The target was an Hpt domain protein from Planctomycetota.

Target sequence: MNSAVAAKRVLVSQLLAEDADMRDIVEEFVAGLDARVAELRAAYDRLDWDNLAMFAHRLKGAGGSYGYPDIGRIGAALEADFRVRRGDNFGAAIAELDELVRAARAGLSVR

Starting minibinder sequence: MVLTPEEARRELKALADQARRELRVIFGGILESEDPDAYVEQHDRSFAEYRRQKAEIKEAGRRGQ

All structures and outcomes here are model predictions, and experiments might show something different.

## Variant 1: positions 32 and 54

The binder received glycine in place of Glu32 and alanine in place of Lys54. Glu32 had made a backbone hydrogen bond to the target's Arg58, while Lys54 had formed a salt bridge with its Asp19 and bonded to its Glu18 backbone.

The variant ranked far below the starting design, which remained the current lead. The binder shifted: Gly32 bonded to the target's Asn51, and Ala54 only grazed its Met22. A lost charge pair and a more flexible first helix may both have contributed.

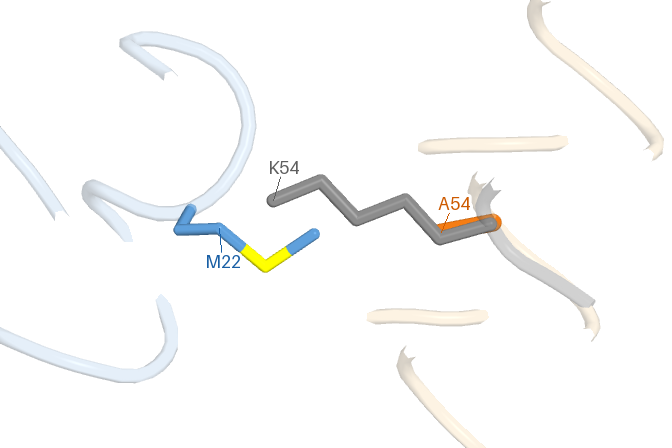
Alanine in place of Lys54 near the target's Met22, with the old binder laid onto the new pose; close-ups show old side chains in gray, new ones in orange and target residues in blue. The close-ups each come from a single predicted structure, whose polar contacts are dashed; a bond that most other predictions lack is treated as absent in the text.

## Variant 2: positions 30 and 36

Leucine went in place of Ile30, which had rested on the target's Gly61 and Ala62, and histidine in place of Pro36, which had lain against its Met54, His57 and Arg58.

This pair greatly underperformed the current lead in silico, and the model could not place the binder reliably. Either swap might have spoiled a close fit against this target helix.

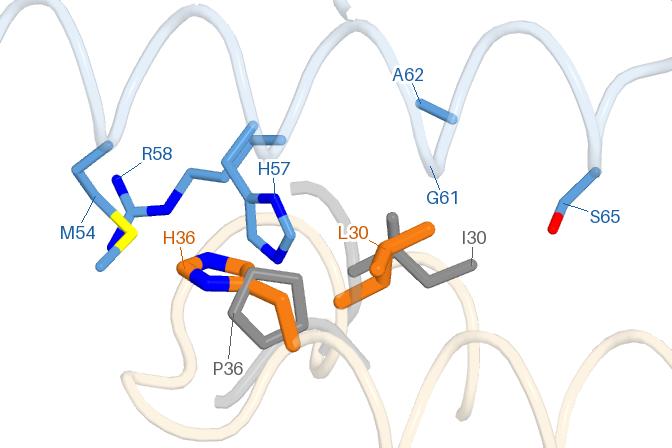
Leucine in place of Ile30 and histidine in place of Pro36, laid onto the earlier pose near the target's Met54, His57, Arg58, Gly61 and Ala62.

## Variant 3: positions 16, 23 and 51

This variant carried glutamine in place of Ala16, methionine in place of Leu23 and isoleucine in place of Arg51. The old residues had, respectively, touched the target's Asp21, touched its Ile25 and paired with its Glu18.

It was inferior to the current lead by the score. Gln16 added a hydrogen bond to the target's Asp21, Met23 turned to its Met22, and Ile51 scarcely reached the acidic Glu18 and Asp19. No single swap could be blamed.

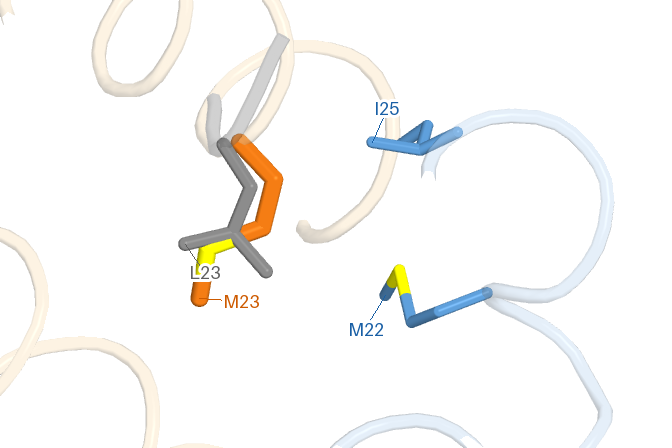
Methionine in place of Leu23, with the target's Met22 and Ile25.

## Variant 4: positions 19 and 24

Isoleucine was put in place of Ala19, which had brushed the target's Met22, and glutamate in place of Arg24, which had leaned on its Ile25 and formed salt bridges with its Asp24 and Glu28.

By the model, the variant was much less likely to bind than the current lead. Ile19 added little, and Glu24 held no lasting contact. Setting a negative charge opposite the target's carboxylates was the likelier cause.

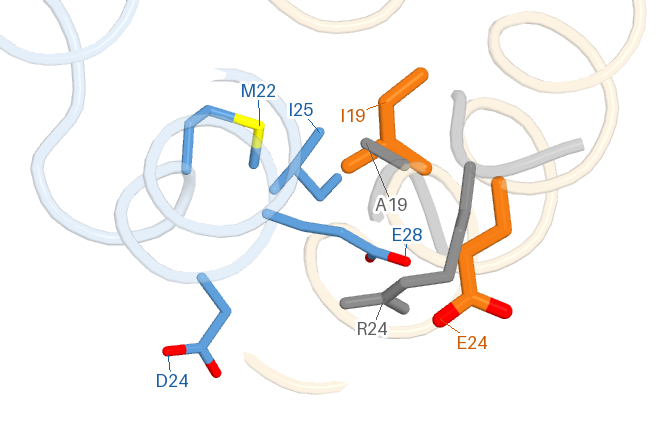
Isoleucine in place of Ala19 and glutamate in place of Arg24, with the target's Met22, Asp24, Ile25 and Glu28.

## Variant 5: position 27

The only swap was histidine in place of Phe27, whose ring had nestled among the target's Leu15, Ile25, Ser65 and Tyr66.

The design ranked far lower than the current lead. Of those target residues, His27 kept only Tyr66, to which it hydrogen-bonded. A smaller, polar ring probably could not replace phenylalanine in this largely hydrophobic patch.

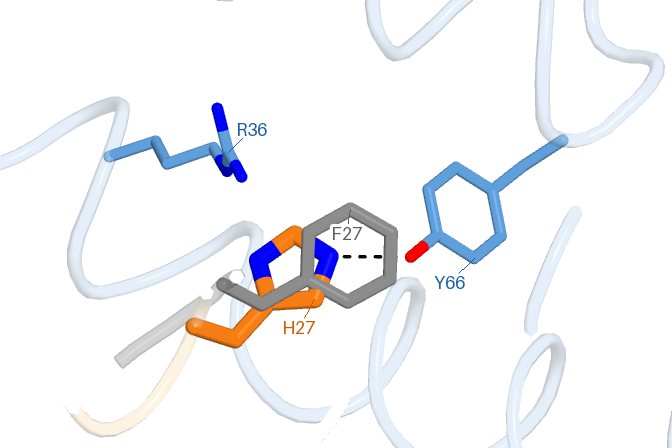
Histidine in place of Phe27 near the target's Arg36 and Tyr66, with the old binder laid onto the new pose.

## Variant 6: positions 32 and 47

Asparagine stood in place of Glu32, the backbone partner of the target's Arg58, and tyrosine in place of Phe47, which had rested against its Leu15.

The variant outperformed the starting design in silico and became the current lead. Both old contacts survived, Asn32 added a hydrogen bond to the target's Arg36, and the binder's Leu31 also engaged that arginine. These additions may explain the gain, though neither swap was tested alone.

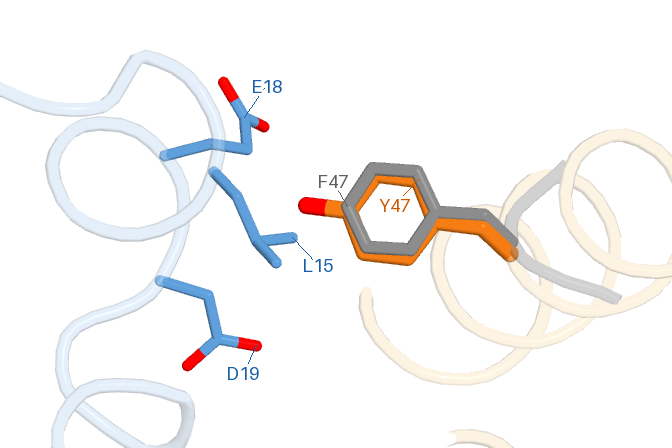
Tyrosine in place of Phe47, with the target's Leu15, Glu18 and Asp19.

## Variant 7: positions 20, 30 and 32

The swaps were alanine in place of Arg20, aspartate in place of Ile30 and histidine in place of Asn32. On the target, Arg20 had contacted the Asp21 backbone, Met22 and Ile25; Ile30 had covered Gly61 and Ala62; and Asn32 had bonded to Arg36 and Arg58.

The result was far inferior to the current lead by the score, with no dependable binding geometry. Burying a charge at position 30 was plausibly costly, but the other swaps also replaced interface residues.

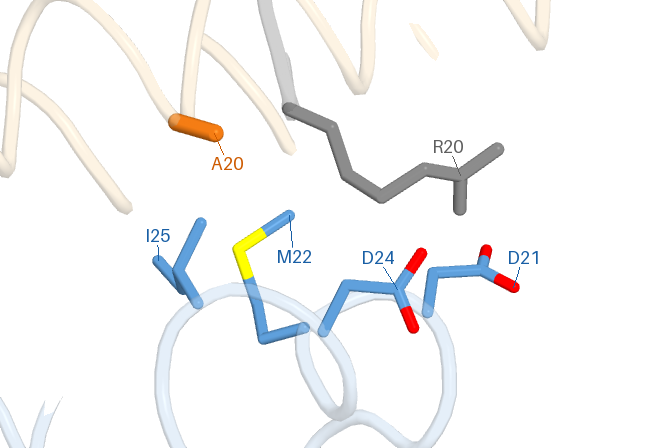
Alanine in place of Arg20, with the target's Asp21, Met22, Asp24 and Ile25.

## Variant 8: position 47

Histidine was tried in place of Tyr47, a neighbor of the target's Leu15.

The model judged this variant less likely to bind than the current lead. His47 only skimmed the target's Leu15 and Glu18. Since phenylalanine and tyrosine had both reached the leucine, the site appeared to prefer a larger, less polar ring.

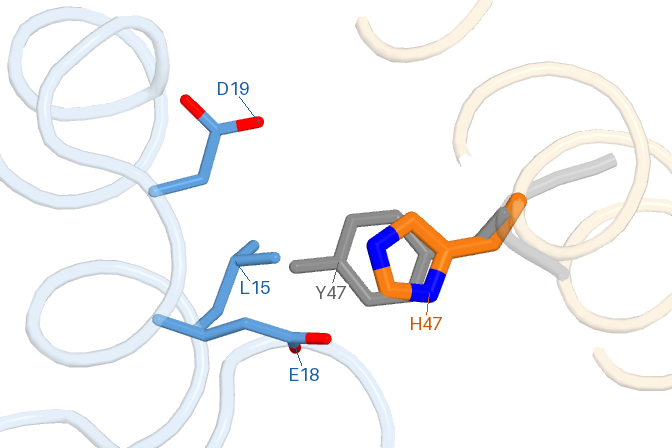
Histidine in place of Tyr47, with the target's Leu15, Glu18 and Asp19.

## Variant 9: position 16

Tyrosine went in place of Ala16, which had sat against the target's Asp21.

The variant ranked lower than the current lead. Tyr16 hydrogen-bonded to that aspartate, but the binder's Arg20 lost its bond to the same residue's backbone and paired with the target's Asp24. The bulky ring may have displaced a more useful interaction.

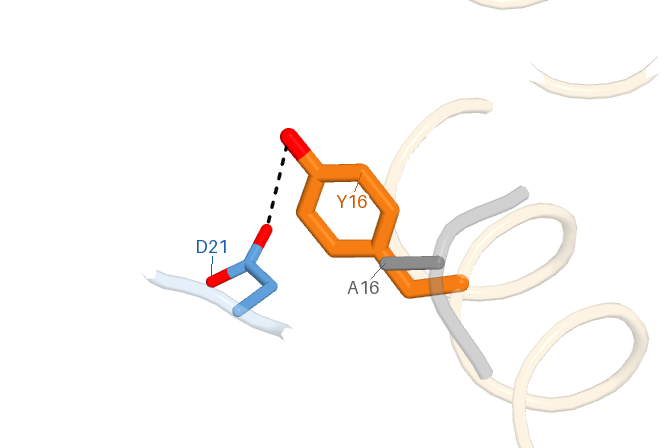
Tyrosine in place of Ala16, with the target's Asp21.

## Variant 10: positions 23 and 27

This design had glycine in place of Leu23, then touching the target's Met22, and tyrosine in place of Phe27, which spanned its Leu15, Ile25, Ser65 and Tyr66.

In silico it underperformed the current lead by a wide margin. Both new residues made backbone hydrogen bonds to the target's Tyr66, but Tyr27 left Leu15, Ile25 and Ser65 for Phe29, and the binder's Ile30 lost the target's Gly61. Removing leucine and adding a hydroxyl probably disrupted the hydrophobic center.

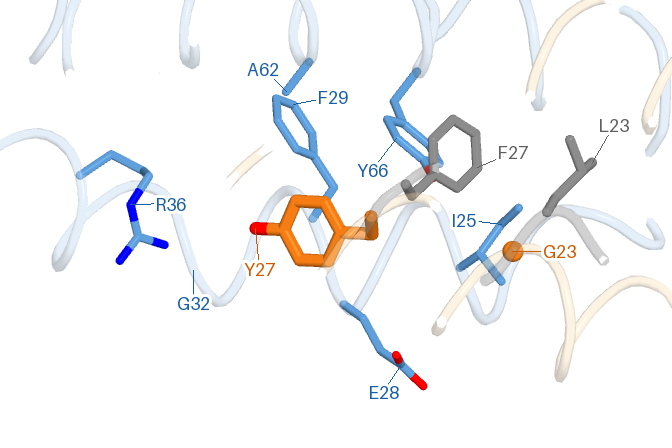
Glycine in place of Leu23 and tyrosine in place of Phe27, with the target's Ile25, Phe29, Ala62 and Tyr66.

## Variant 11: positions 31 and 51

Aspartate was introduced in place of Leu31, and tyrosine in place of Arg51. Leu31 had fitted among the target's Phe29, Arg36, Ala62 and Tyr66, with a backbone bond to Arg36; Arg51 had paired with its Glu18.

The variant fell far below the current lead in rank. Asp31 made only glancing contact with the target's Arg58, while Tyr51 bonded to its Asp19. Trading a well-enclosed leucine for a charge seemed the larger problem.

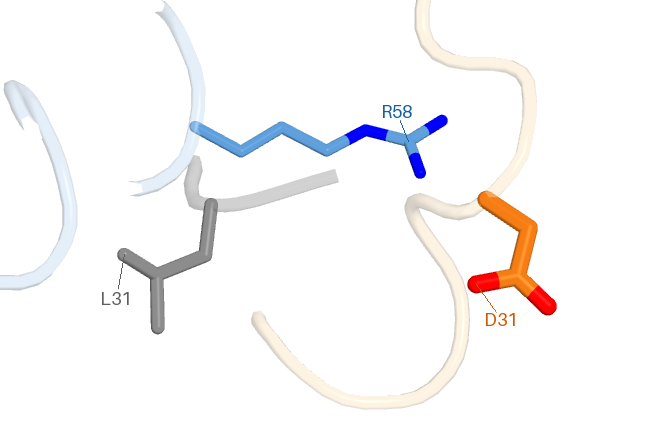
Aspartate in place of Leu31 near the target's Arg58, with the old binder laid onto the new pose.

## Variant 12: position 51

Asparagine in place of Arg51 altered the residue that had formed a salt bridge with the target's Glu18.

The variant ranked about level with the current lead, which was retained. Asn51 had no persistent partner, so the bridge apparently contributed little, as is common for exposed charge pairs. This suggested that losing it did not account for variants 3 and 11.

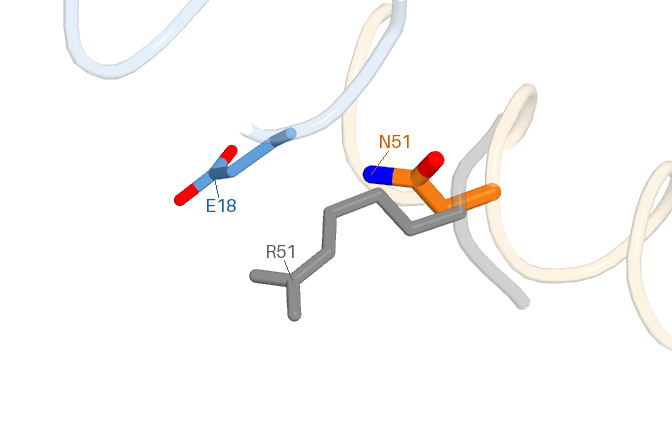
Asparagine in place of Arg51, with the target's Glu18.

## Variant 13: positions 28, 34 and 58

The binder took serine in place of Gly28, aspartate in place of Glu34 and glutamate in place of Lys58. Only Glu34 had reached the target, lightly touching its Met54 and Arg58.

Superior by the score, this variant became the current lead. Asp34, in the binder's loop, formed a salt bridge with the target's Arg58, and the binder's Tyr47 gained a hydrogen bond to the target's Glu18. The shorter acid may have positioned its charge better, although Ser28 and Glu58, still without steady contacts, could have helped indirectly.

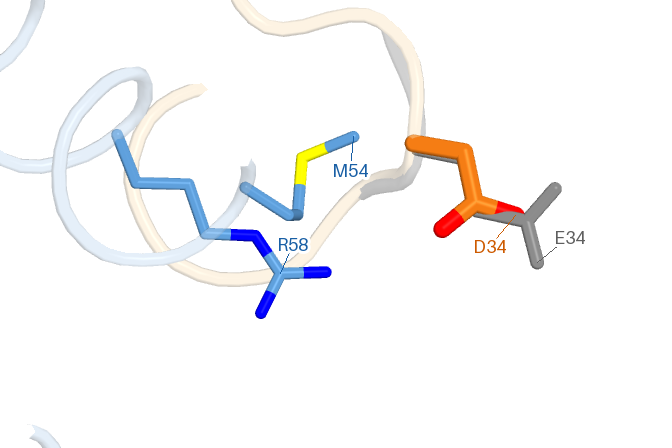
Aspartate in place of Glu34, with the target's Met54 and Arg58.

## Variant 14: positions 24 and 27

Lysine went in place of Arg24, which had met the target's Ile25 and Glu28, and isoleucine in place of Phe27, set among its Leu15, Ile25, Ser65 and Tyr66.

The pair underperformed the current lead in silico. Lys24 preserved the salt bridge to the target's Glu28, but Ile27 reached only its Tyr66, and the binder's Leu23 and Leu31 lost contacts too. Hydrophobicity without the ring's reach was probably insufficient.

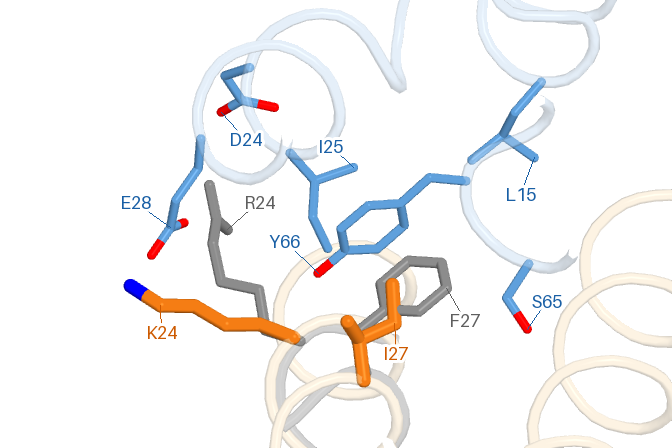
Lysine in place of Arg24 and isoleucine in place of Phe27, with the target's Leu15, Ile25, Glu28, Ser65 and Tyr66.

## Variant 15: position 43

Lysine was substituted in place of His43, which had lain against the target's Ser65.

By the model, the variant was more likely to bind, and it took over as the current lead. Lys43 touched the same serine, so its own contacts did not explain the gain. Small adjustments elsewhere may have helped: the binder's Arg20 formed a salt bridge with the target's Asp21, and its Tyr47 reached the target's Met22.

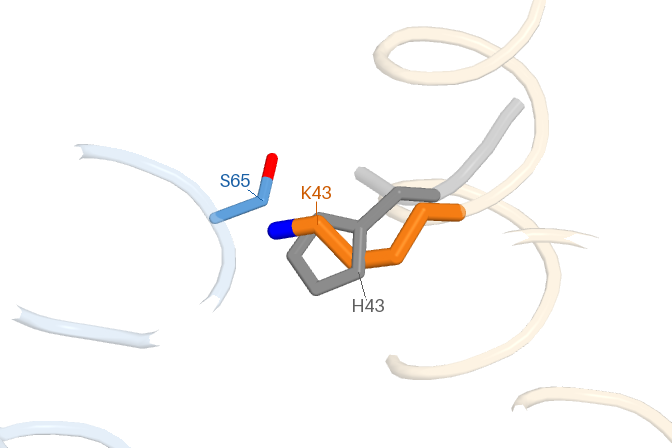
Lysine in place of His43, with the target's Ser65.

## Variant 16: positions 30, 33 and 50

This variant combined arginine in place of Ile30, alanine in place of Ser33 and phenylalanine in place of Tyr50. On the target, Ile30 had covered Gly61 and Ala62, Ser33 had made a backbone bond to Arg58, and Tyr50 had bonded to Asp19 and touched Met22.

It ranked far lower than the current lead, and no trustworthy complex emerged. A long, charged side chain likely fitted poorly at position 30, though the lost hydroxyls may also have mattered.

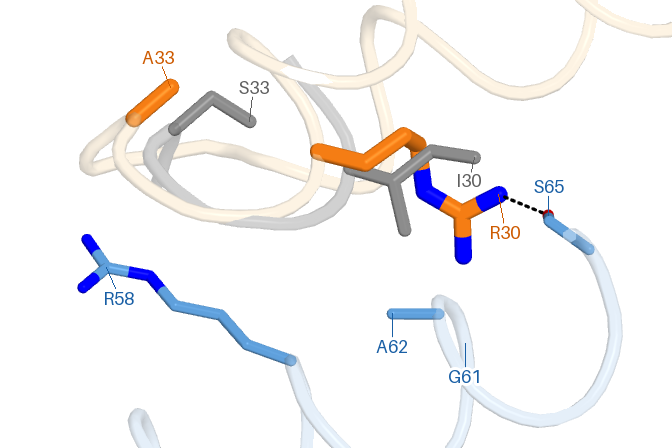
Arginine in place of Ile30 and alanine in place of Ser33, with the target's Arg58, Gly61, Ala62 and Ser65.

## Variant 17: position 37

Glutamate was tested in place of Asp37, a hydrogen-bond partner of the target's His57.

The variant was comparable by the score, and the current lead stayed. Glu37 made no stable contact, implying that the bond was dispensable.

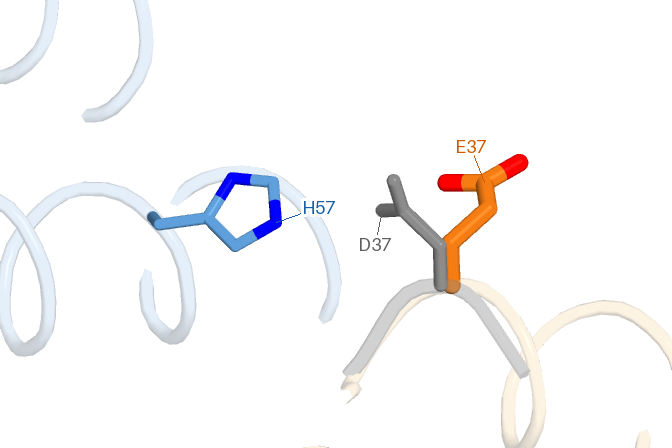
Glutamate in place of Asp37, with the target's His57.

## Variant 18: positions 30 and 34

Phenylalanine went in place of Ile30, over the target's Gly61 and Ala62, and glutamate in place of Asp34, the salt-bridge partner of its Arg58.

The model rated the variant much less likely to bind than the current lead. Phe30 covered the same residues, but Glu34 lost the bridge, and the binder's Leu31 lost its backbone bond to the target's Arg36 and its contact with Tyr66. Earlier leads had tolerated Glu34, so crowding by the ring probably contributed.

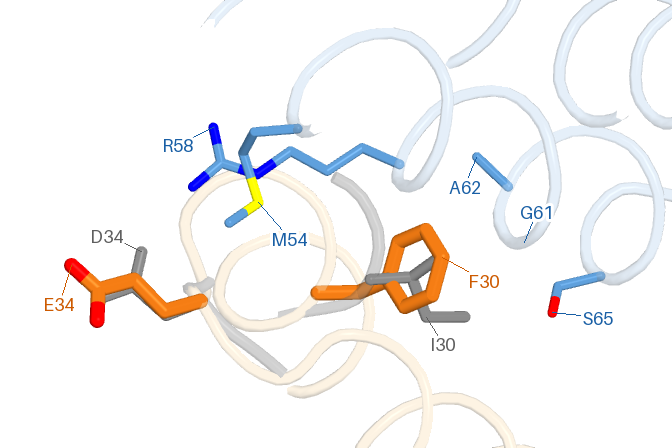
Phenylalanine in place of Ile30 and glutamate in place of Asp34, with the target's Met54, Arg58, Gly61, Ala62 and Ser65.

## What the predictions favored

Variant 15 was the best design, ranking far above the start with a confidently predicted interface. It carried forward the binder's Ser28, Asn32, Asp34, Lys43, Tyr47 and Glu58.

Final sequence: MVLTPEEARRELKALADQARRELRVIFSGILNSDDPDAYVEQKDRSYAEYRRQKAEIEEAGRRGQ

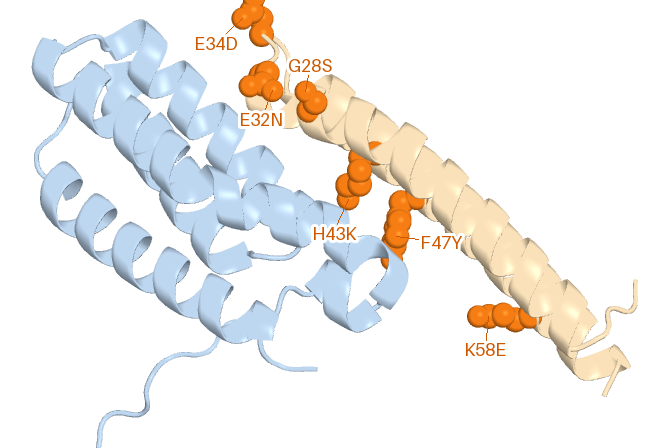
The final complex, with the target in pale blue, the binder in pale orange and side chains that differ from the start as orange spheres.

The predictions favored a closely fitted hydrophobic center on the binder: Phe27 among the target's Leu15, Ile25, Ser65 and Tyr66, Ile30 over its Gly61 and Ala62, and Leu31 beside its Phe29 and Tyr66. Every variant altering these positions ranked lower, although only position 27 was changed alone. Binder position 47 suited a tyrosine or phenylalanine ring against the target's Leu15, and lysine outranked histidine at 43.

Around that center, the model favored complementary polar groups. The binder's Arg20, Arg24, Tyr50 and Lys54 faced the target's acidic stretch from Asp19 to Glu28, while its Asn32 and Asp34 met the target's Arg36 and Arg58. Binder positions 37 and 51 could each give up a polar contact at little predicted cost.

The predictions argued against charge or altered shape in the hydrophobic center, an acid at binder position 24, histidine at 27 or 47, and bulk at 16. New hydrogen bonds did not make up for lost hydrophobic fit.